# Designing a minibinder against Spaetzle

The chemical problem at this site on Spaetzle, from Drosophila melanogaster, is that nonpolar side chains lie among lysines and carboxylates, spread over strands and loops. A binder has to cover the greasy parts without stranding nearby charges away from water. All structures and binding effects here are predicted by computation, with none measured at the bench.

Target sequence: VGGSDERFLCRSIRKLVYPKKGLRADDTWQLIVNNDEYKQAIQIEECEGADQPCDFAANFPQSYNPICKQHYTQQTLASIKSDGELDVVQNSFKIPSCCKCALKTGLEHHHHHH

Starting binder: VIEEEDYAEIIAWAISLIKKVMKMLEKLKKKGDSEKFKKKKKRLERLLKILMSMLFSAMKELEEEMQ

The predicted pose of the binder on its target:
């Protein structure tokens, strides 16, 4: 819809992708079915500056450390089981889902403490 | 966490799985026509078709990328 007067503290890119392999929730890679006859599109969102300061970081109290963090979600896709019995199976994959400004609480001894 | 474009790895991986499926199909050819083996044969033939299609698609994309 039209313009928004919201401003997010972390910049990100949203795009539609057709993955050919993916990292399962248990941190193993598998081939994902994507070819001319069967397409599995997913929408992802990746931080432009993961682990960098959020916008307006200097405006936060000095006891906070606002950092952009890449978050992930699980999404089920048809993939190829390569262990044991070979088959096409449904698996959950770790997908970049959003970029959030995270505030670490607690005192840290950084140059901004003064 | 996902990958679209590592075509060389996808090709090598697909070839490895195709070889495994073909070996399994050859073994099943020797075991006769019980319902159990017929179902497994049909499943593996479908899987082989999918792997071949993925291989061909990845090879095409790699060829285009090299231009």
């Amino acid at each position: 819809v039209g313009g928004s007067d919201e401003r997010f503290l972390c910049r990100s890119i949203r795009k539609l992708v057709y993955p050919k392999k993916g990292l399962r929730a248990d941190d193993t890679w598998q081939l994902i079915v994507n070819n001319d006859e069967y397409k599995q599109a997913i929408q992802i969102e990746e931080c432009e500056g993961a682990d960098q300061p959020c916008d307006f970081a200097a405006n936060f109290p000095q006891s906070y450390n606002p950092i952009c963090k890449q978050h992930y979600t699980q999404q089920t896709l048809a993939s190829i089981k390569s262990d044991g019995e070979l088959d096409v199976v449904q698996n959950s994959f770790k997908i970049p889902s959003c970029c959030k400004c995270a505030l670490k609480t607690g005192l840290e001894h950084h140059h901004h403490h003064h | 966490v996902i990958e679209e474009e590592d075509y060389a790895e996808i090709i090598a991986w697909a070839i490895s799985l195709i070889k495994k499926v073909m070996k399994m199909l050859e073994k099943l050819k020797k075991k006769g026509d019980s319902e159990k083996f017929k179902k497994k044969k049909k499943r593996l033939e479908r899987l082989l078709k999918i792997l071949m299609s993925m291989l061909f698609s990845a090879m095409k994309e790699l060829e285009e990328e090299m231009q």

The binder has 67 residues, with an N-terminal loop leading into two helices. Substitutions always refer to the binder. Each candidate is compared with its parent, the best design up to that point.

## 1. E3G/R43F

E3G/R43F is predicted to be neutral, so the starting design remains the parent. In the binder's loop, E3 makes backbone hydrogen bonds with target K20 and K21, while glycine only grazes target I44. On the second helix, R43 forms salt bridges with target E85 and D87 and a hydrogen bond to the L86 backbone. Phenylalanine gives these up but lies against target L86 and D87. New contacts from binder E5 to target P19 and K20 may offset the losses.

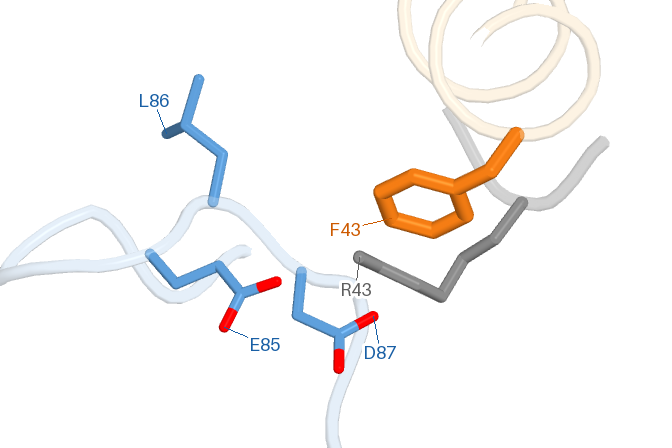
R43F beside target E85, L86 and D87, with the old side chain gray, the new one orange and target residues blue. In every panel, a dashed line is a polar contact in that particular model; the text goes by what most predictions agree on, which may be fewer bonds.

## 2. V1A/D6E

V1A/D6E ranks about level with the parent and is not kept. Binder V1 rests against target L23, Y72, K94 and P96, with a backbone hydrogen bond to L23, whereas alanine merely brushes target W29 and K94. Lengthening D6 to glutamate loses the salt bridge to target K21. Several other loop hydrogen bonds also disappear, which suggests that this loop arrangement contributes little.

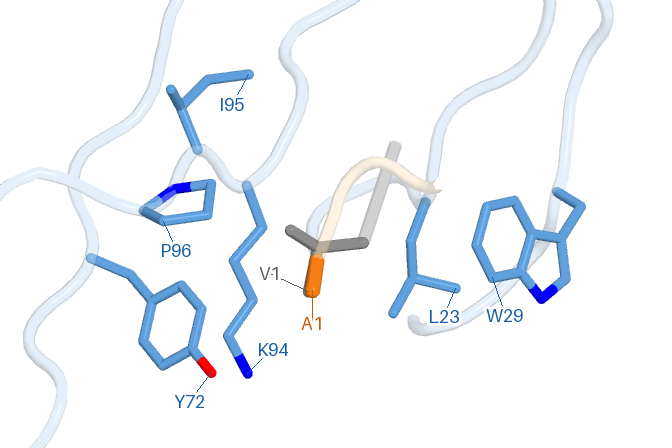
V1A with target L23, W29, Y72, K94, I95 and P96.

## 3. I10M/L17I/L51N

Predicted binding is far weaker with I10M/L17I/L51N, and no reliable complex is modelled. In the parent, first-helix I10 touches target K20 and L31, L17 touches target S82, and second-helix L51 meets target I80. Putting a polar amide against that isoleucine is a plausible cause, but any of the three substitutions could contribute.

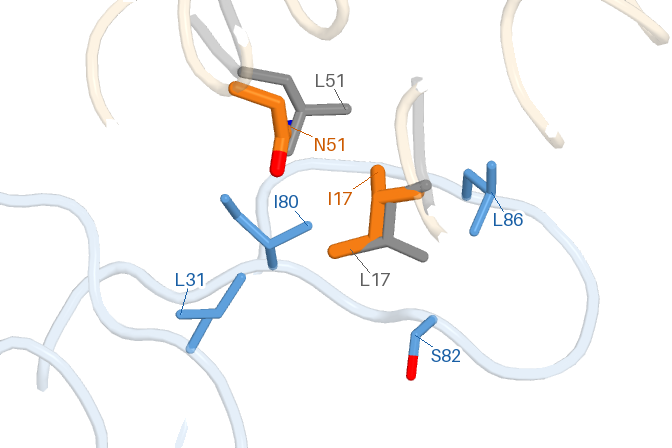
L17I and L51N with target L31, I80, S82 and L86.

## 4. M54A

M54A alone is predicted to be severely damaging. From the second helix, the parent's methionine reaches target L31, V33 and I80. Its long, flexible side chain can mold itself to these branched hydrocarbons, which a methyl group cannot span. The alanine variant has no dependable docked structure, so M54 probably serves as a hydrophobic anchor.

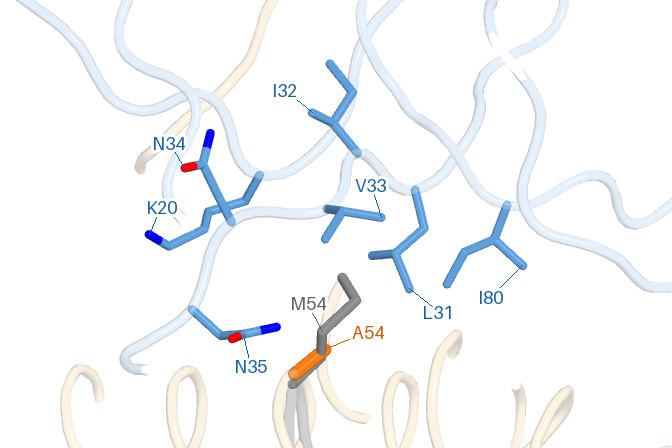
M54A with target K20, L31, I32, V33, N34, N35 and I80.

## 5. V1A/E9F/L47P

V1A/E9F/L47P is predicted to be tolerated, without displacing the parent. This time A1 keeps the backbone hydrogen bond to target L23, though valine's packing is gone. On the first helix, F9 trades a salt bridge with target K21 for packing against target K21, W29 and L31. On the second, P47 retains target L86 and D87 but loses I80. Proline usually strains a helix, and the added aromatic contact may be masking a cost.

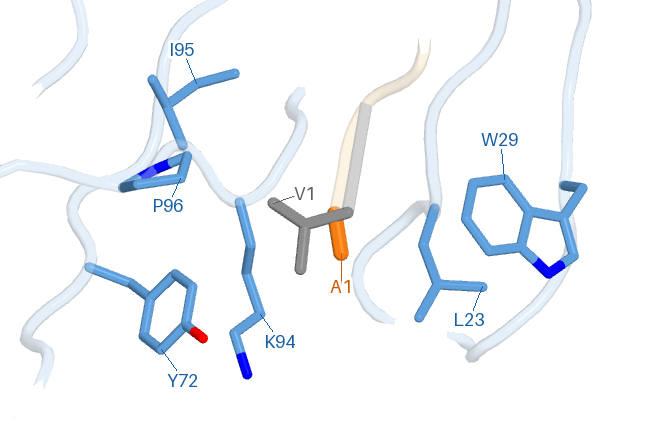
V1A and the target residues L23, W29, Y72, K94, I95 and P96.

## 6. E9M/L47I

E9M/L47I ranks worse than the parent. Methionine still lies along target K21 but cannot pair with its charge, and it lacks the W29 and L31 contacts that phenylalanine makes. Isoleucine, like proline, keeps target L86 and D87 while losing I80. The same two positions thus lose similar contacts here with less apparent compensation, although neither substitution is isolated.

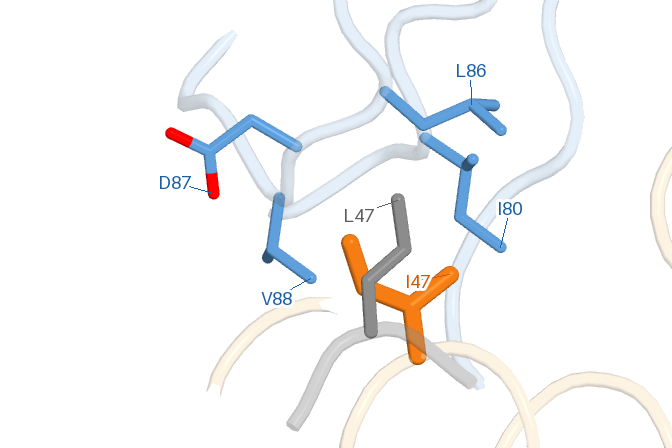
L47I next to target I80, L86, D87 and V88.

## 7. E4N

Predicted binding is essentially unchanged by E4N, which is not carried forward. Both residues hydrogen-bond to the backbone of target Y18, while the packing shifts from target V17 to P19 and K20. Binder E3 also gains a salt bridge with target K21. A negative charge at loop position 4 appears dispensable.

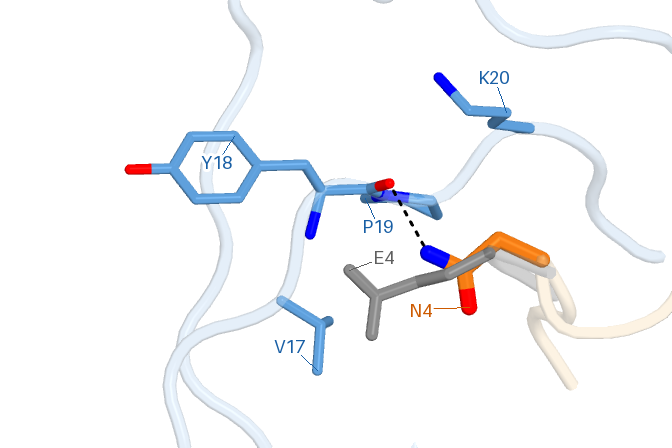
E4N with target V17, Y18, P19 and K20.

## 8. S57R

S57R comes out about even by the score, leaving the parent in place. The second-helix serine is only just within reach of target D36. Arginine could in principle pair with that carboxylate, but it forms no lasting target contact. Binder M54 loses its packing on target V33 and I80 without an evident penalty, so its exact partners seem able to vary.

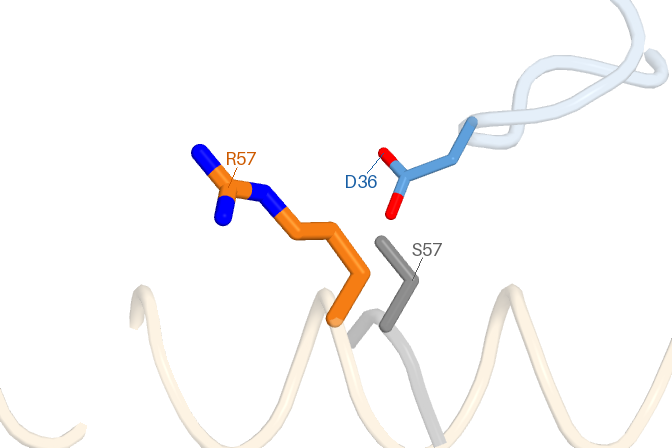
S57R near target D36.

## 9. E3F

With E3F, predicted binding is stronger, and this candidate becomes the parent. Glutamate's backbone hydrogen bonds to target K20 and K21 give way to a phenyl ring against target P19, I42, I44, I95 and P96. Shielding these prolines and isoleucines from water is the likely benefit, one that glycine could not supply. The loop rearranges too: binder V1 lets go of target L23 and K94, while binder E5 and Y7 engage target K20.

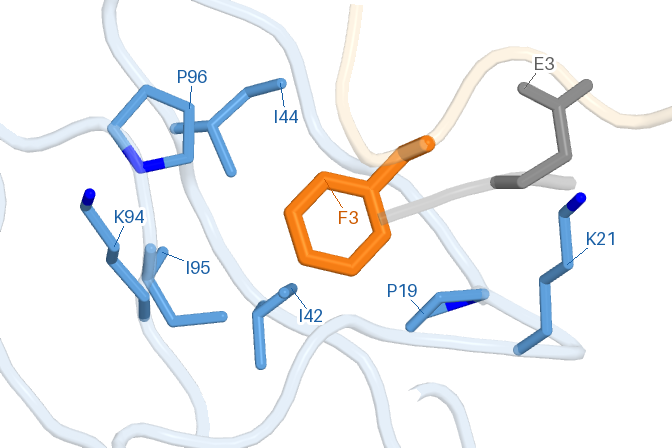
E3F with target P19, K21, I42, I44, K94, I95 and P96.

## 10. S57K

S57K is predicted to be deleterious. In the new parent, S57 hydrogen-bonds to target K20 and sits against target N35. Lysine exchanges these contacts for a salt bridge with target D36. Binder Y7 and A58 also lose target K20, and M54 loses target I32. An exposed ion pair may be too little return for that disturbance, even with a further one between binder E61 and target K20.

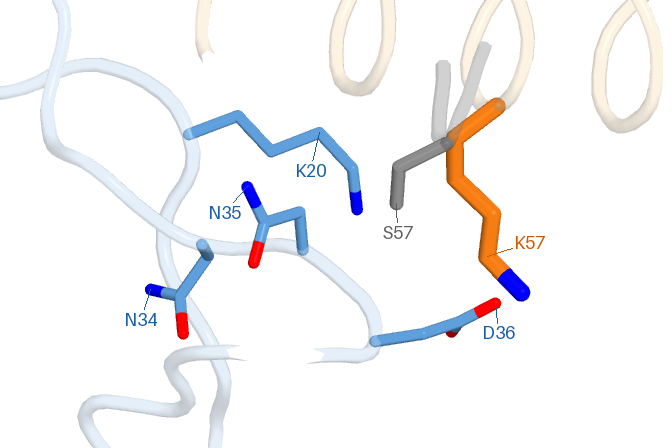
S57K with target K20, N34, N35 and D36.

## 11. I2V/S53G/S57K

I2V/S53G/S57K ranks alongside the parent and is not adopted. Loop residue 2 shifts from target Y72 to P96, and K57 again pairs with target D36, now packing against it as well. Glycine at second-helix position 53 loses most of serine's contact with target N35, but the backbone of binder I50 gains a hydrogen bond to that asparagine. The accompanying substitutions apparently offset the cost of S57K, though their shares are unknown.

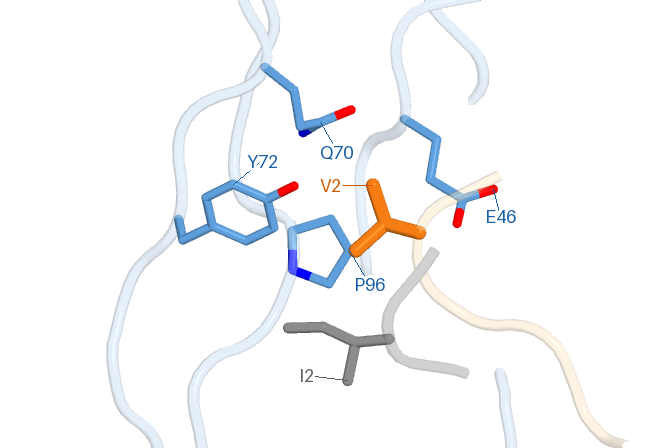
I2V with target E46, Q70, Y72 and P96, the old binder superimposed on the new pose.

## 12. V1N

V1N makes no appreciable difference to predicted binding, so the parent stays. In the E3F background, the terminal valine only skims target E46, and asparagine is similarly loose beside target K15 and E46. With so little buried, polarity here probably matters little.

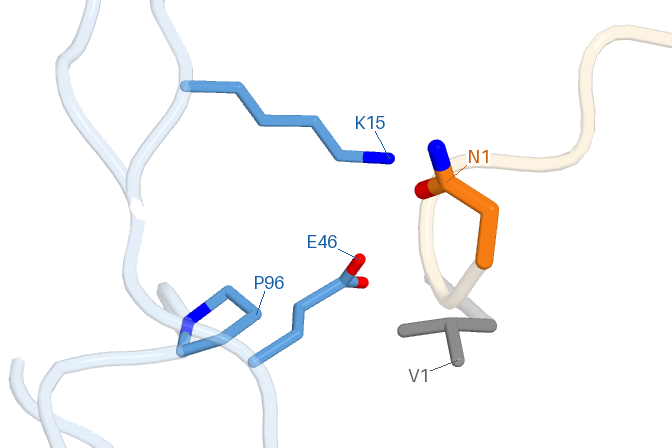
V1N with target K15, E46 and P96.

## 13. V21I/M54K

V21I/M54K is far inferior by the score and yields no trustworthy pose. First-helix V21 has only marginal contact with target L86, whereas M54 lies against target I32 and V33. Lysine roughly matches methionine in length but brings a charge to a nonpolar surface. Given the M54A result, M54K is the likelier cause, though V21I cannot be cleared.

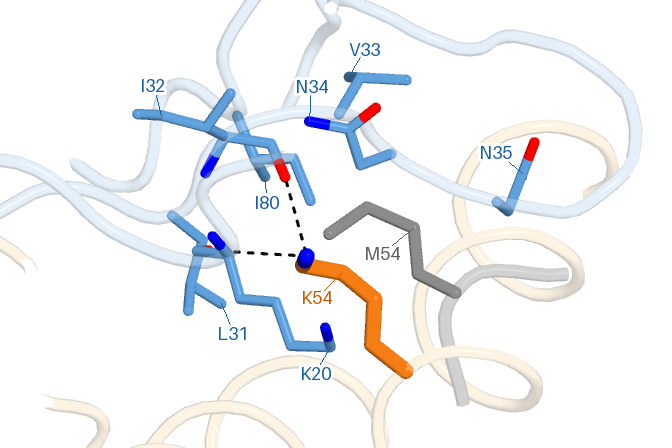
M54K with target K20, L31, I32, V33, N34, N35 and I80.

## 14. I2V/I10Q/R43E

I2V/I10Q/R43E ranks much worse, with no credible complex to inspect. In the parent, I2 touches target Y72, I10 covers target K20, K21 and L31, and R43 pairs with target E85 and D87. Glutamine makes a hydrophobic contact polar, while glutamate puts a negative charge beside those acids. Repulsion would explain why this differs from the tolerated R43F candidate, but I10Q could be equally responsible.

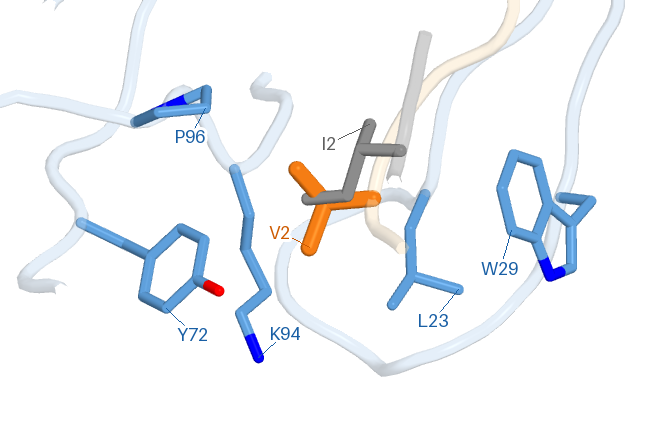
I2V with target L23, W29, Y72, K94 and P96.

## 15. W13D/K60R

W13D/K60R is predicted to be advantageous and becomes the parent. First-helix W13 spreads over target K21, W29, Q30 and L31. The much smaller aspartate keeps L31 and forms a salt bridge with K21, as binder E9 loses its own. On the second helix, R60 pairs with target D36, which lysine scarcely reaches.

The loop also gains backbone hydrogen bonds, from binder I2 to target L23 and from binder E4 to target K21. Either ion pair or the reseated loop could account for the gain.

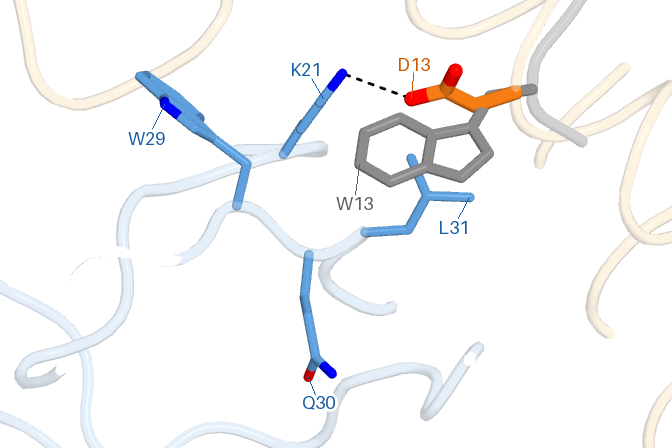
W13D with target K21, W29, Q30 and L31.

## 16. V1Y/V21M/K40E

Predicted binding is weaker for V1Y/V21M/K40E. All three original residues make only glancing target contacts. Tyrosine adds a hydrogen bond to target E46, and methionine reaches target L86. However, second-helix E40 places a negative charge close to target E85, and binder R43 loses its packing on target D87. Repulsion at this acidic patch may outweigh the additions, though K40E is not tested alone.

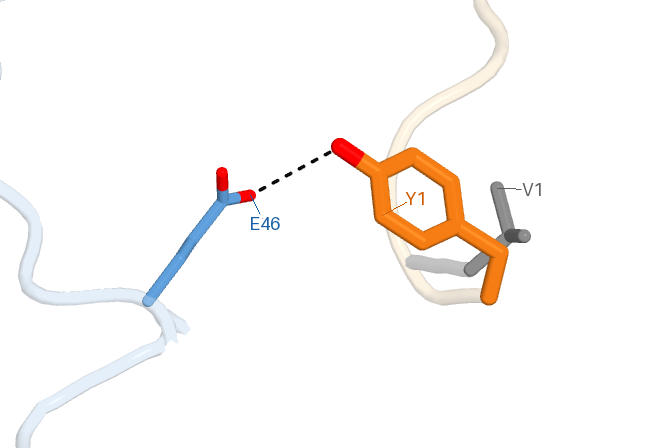
V1Y near target E46.

## 17. F3V

F3V ranks worse than the parent. Phenylalanine covers target P19, I42, I95 and P96, while valine moves to target K21 and W29 and restores the backbone hydrogen bonds to K20 and K21 seen with glutamate. The hydrogen bond to target L23 passes from binder I2 back to V1. Being hydrophobic is apparently insufficient at position 3: the side chain likely needs the ring's size and reach.

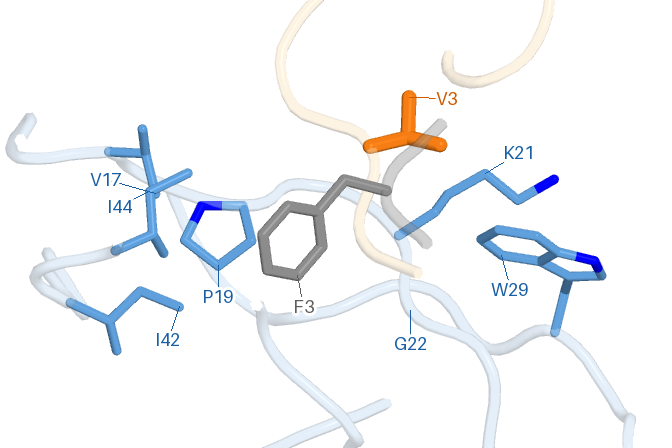
F3V with target V17, P19, K21, G22, W29, I42 and I44.

## 18. V1N/I2V/L17V

V1N/I2V/L17V is superior by the score and is kept. Residue 1 stays at the fringe of target W29. V2 retains isoleucine's backbone hydrogen bond to target L23 and its packing on L23, Y72, K94 and P96, losing I95. Binder V17 touches target S82, as leucine does.

Elsewhere, binder K20 gains a hydrogen bond to the target S82 backbone, and binder L47 gains target I80. A shorter residue 17 might let the helices settle closer, but the contacts do not single out a cause.

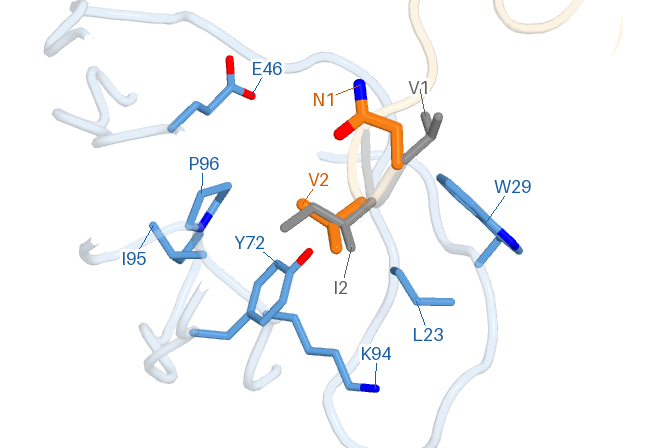
I2V and V1N with target L23, W29, E46, Y72, K94, I95 and P96.

## The resulting design

The best design carries V1N/I2V/E3F/W13D/L17V/K60R. It ranks far better than the start, and its interface is predicted with confidence.

Final binder: NVFEEDYAEIIADAISVIKKVMKMLEKLKKKGDSEKFKKKKKRLERLLKILMSMLFSAMRELEEEMQ

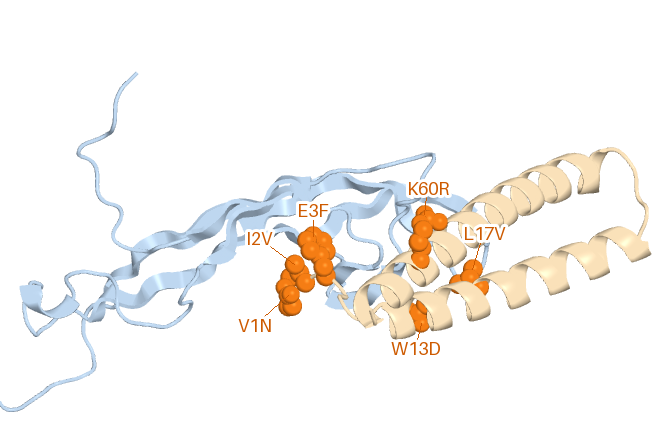
The whole final complex, with the target pale blue, the binder pale orange and side chains that differ from the start as orange spheres.

## What this target wants from a binder

The predictions favor a large hydrophobic ring at binder position 3, against target P19, I95 and P96, and methionine at 54, against target I32 and V33. These have the clearest support from single substitutions. Around the ring, the preferred loop has an aliphatic residue at 2 and backbone hydrogen bonds from positions 2 and 4 to target L23 and K21. Nonpolar I10, L47, I50 and L51 complete the packing, although their individual importance is unresolved.

Among polar contacts, the best-ranked arrangement sets binder D13 against target K21, R43 against target E85 and D87, and R60 against target D36. It also keeps a small hydrogen-bonding serine at 57 beside target K20, and has valine at 17 beside target S82. The evidence for the charged residues and that valine comes from combined substitutions.

The predictions argue against shrinking residue 3 or 54, or introducing lysine alone at 57. More tentatively, they disfavor a charge at 54, polar residues at 10 and 51, and acids at 40 or 43 facing the target's acidic patch.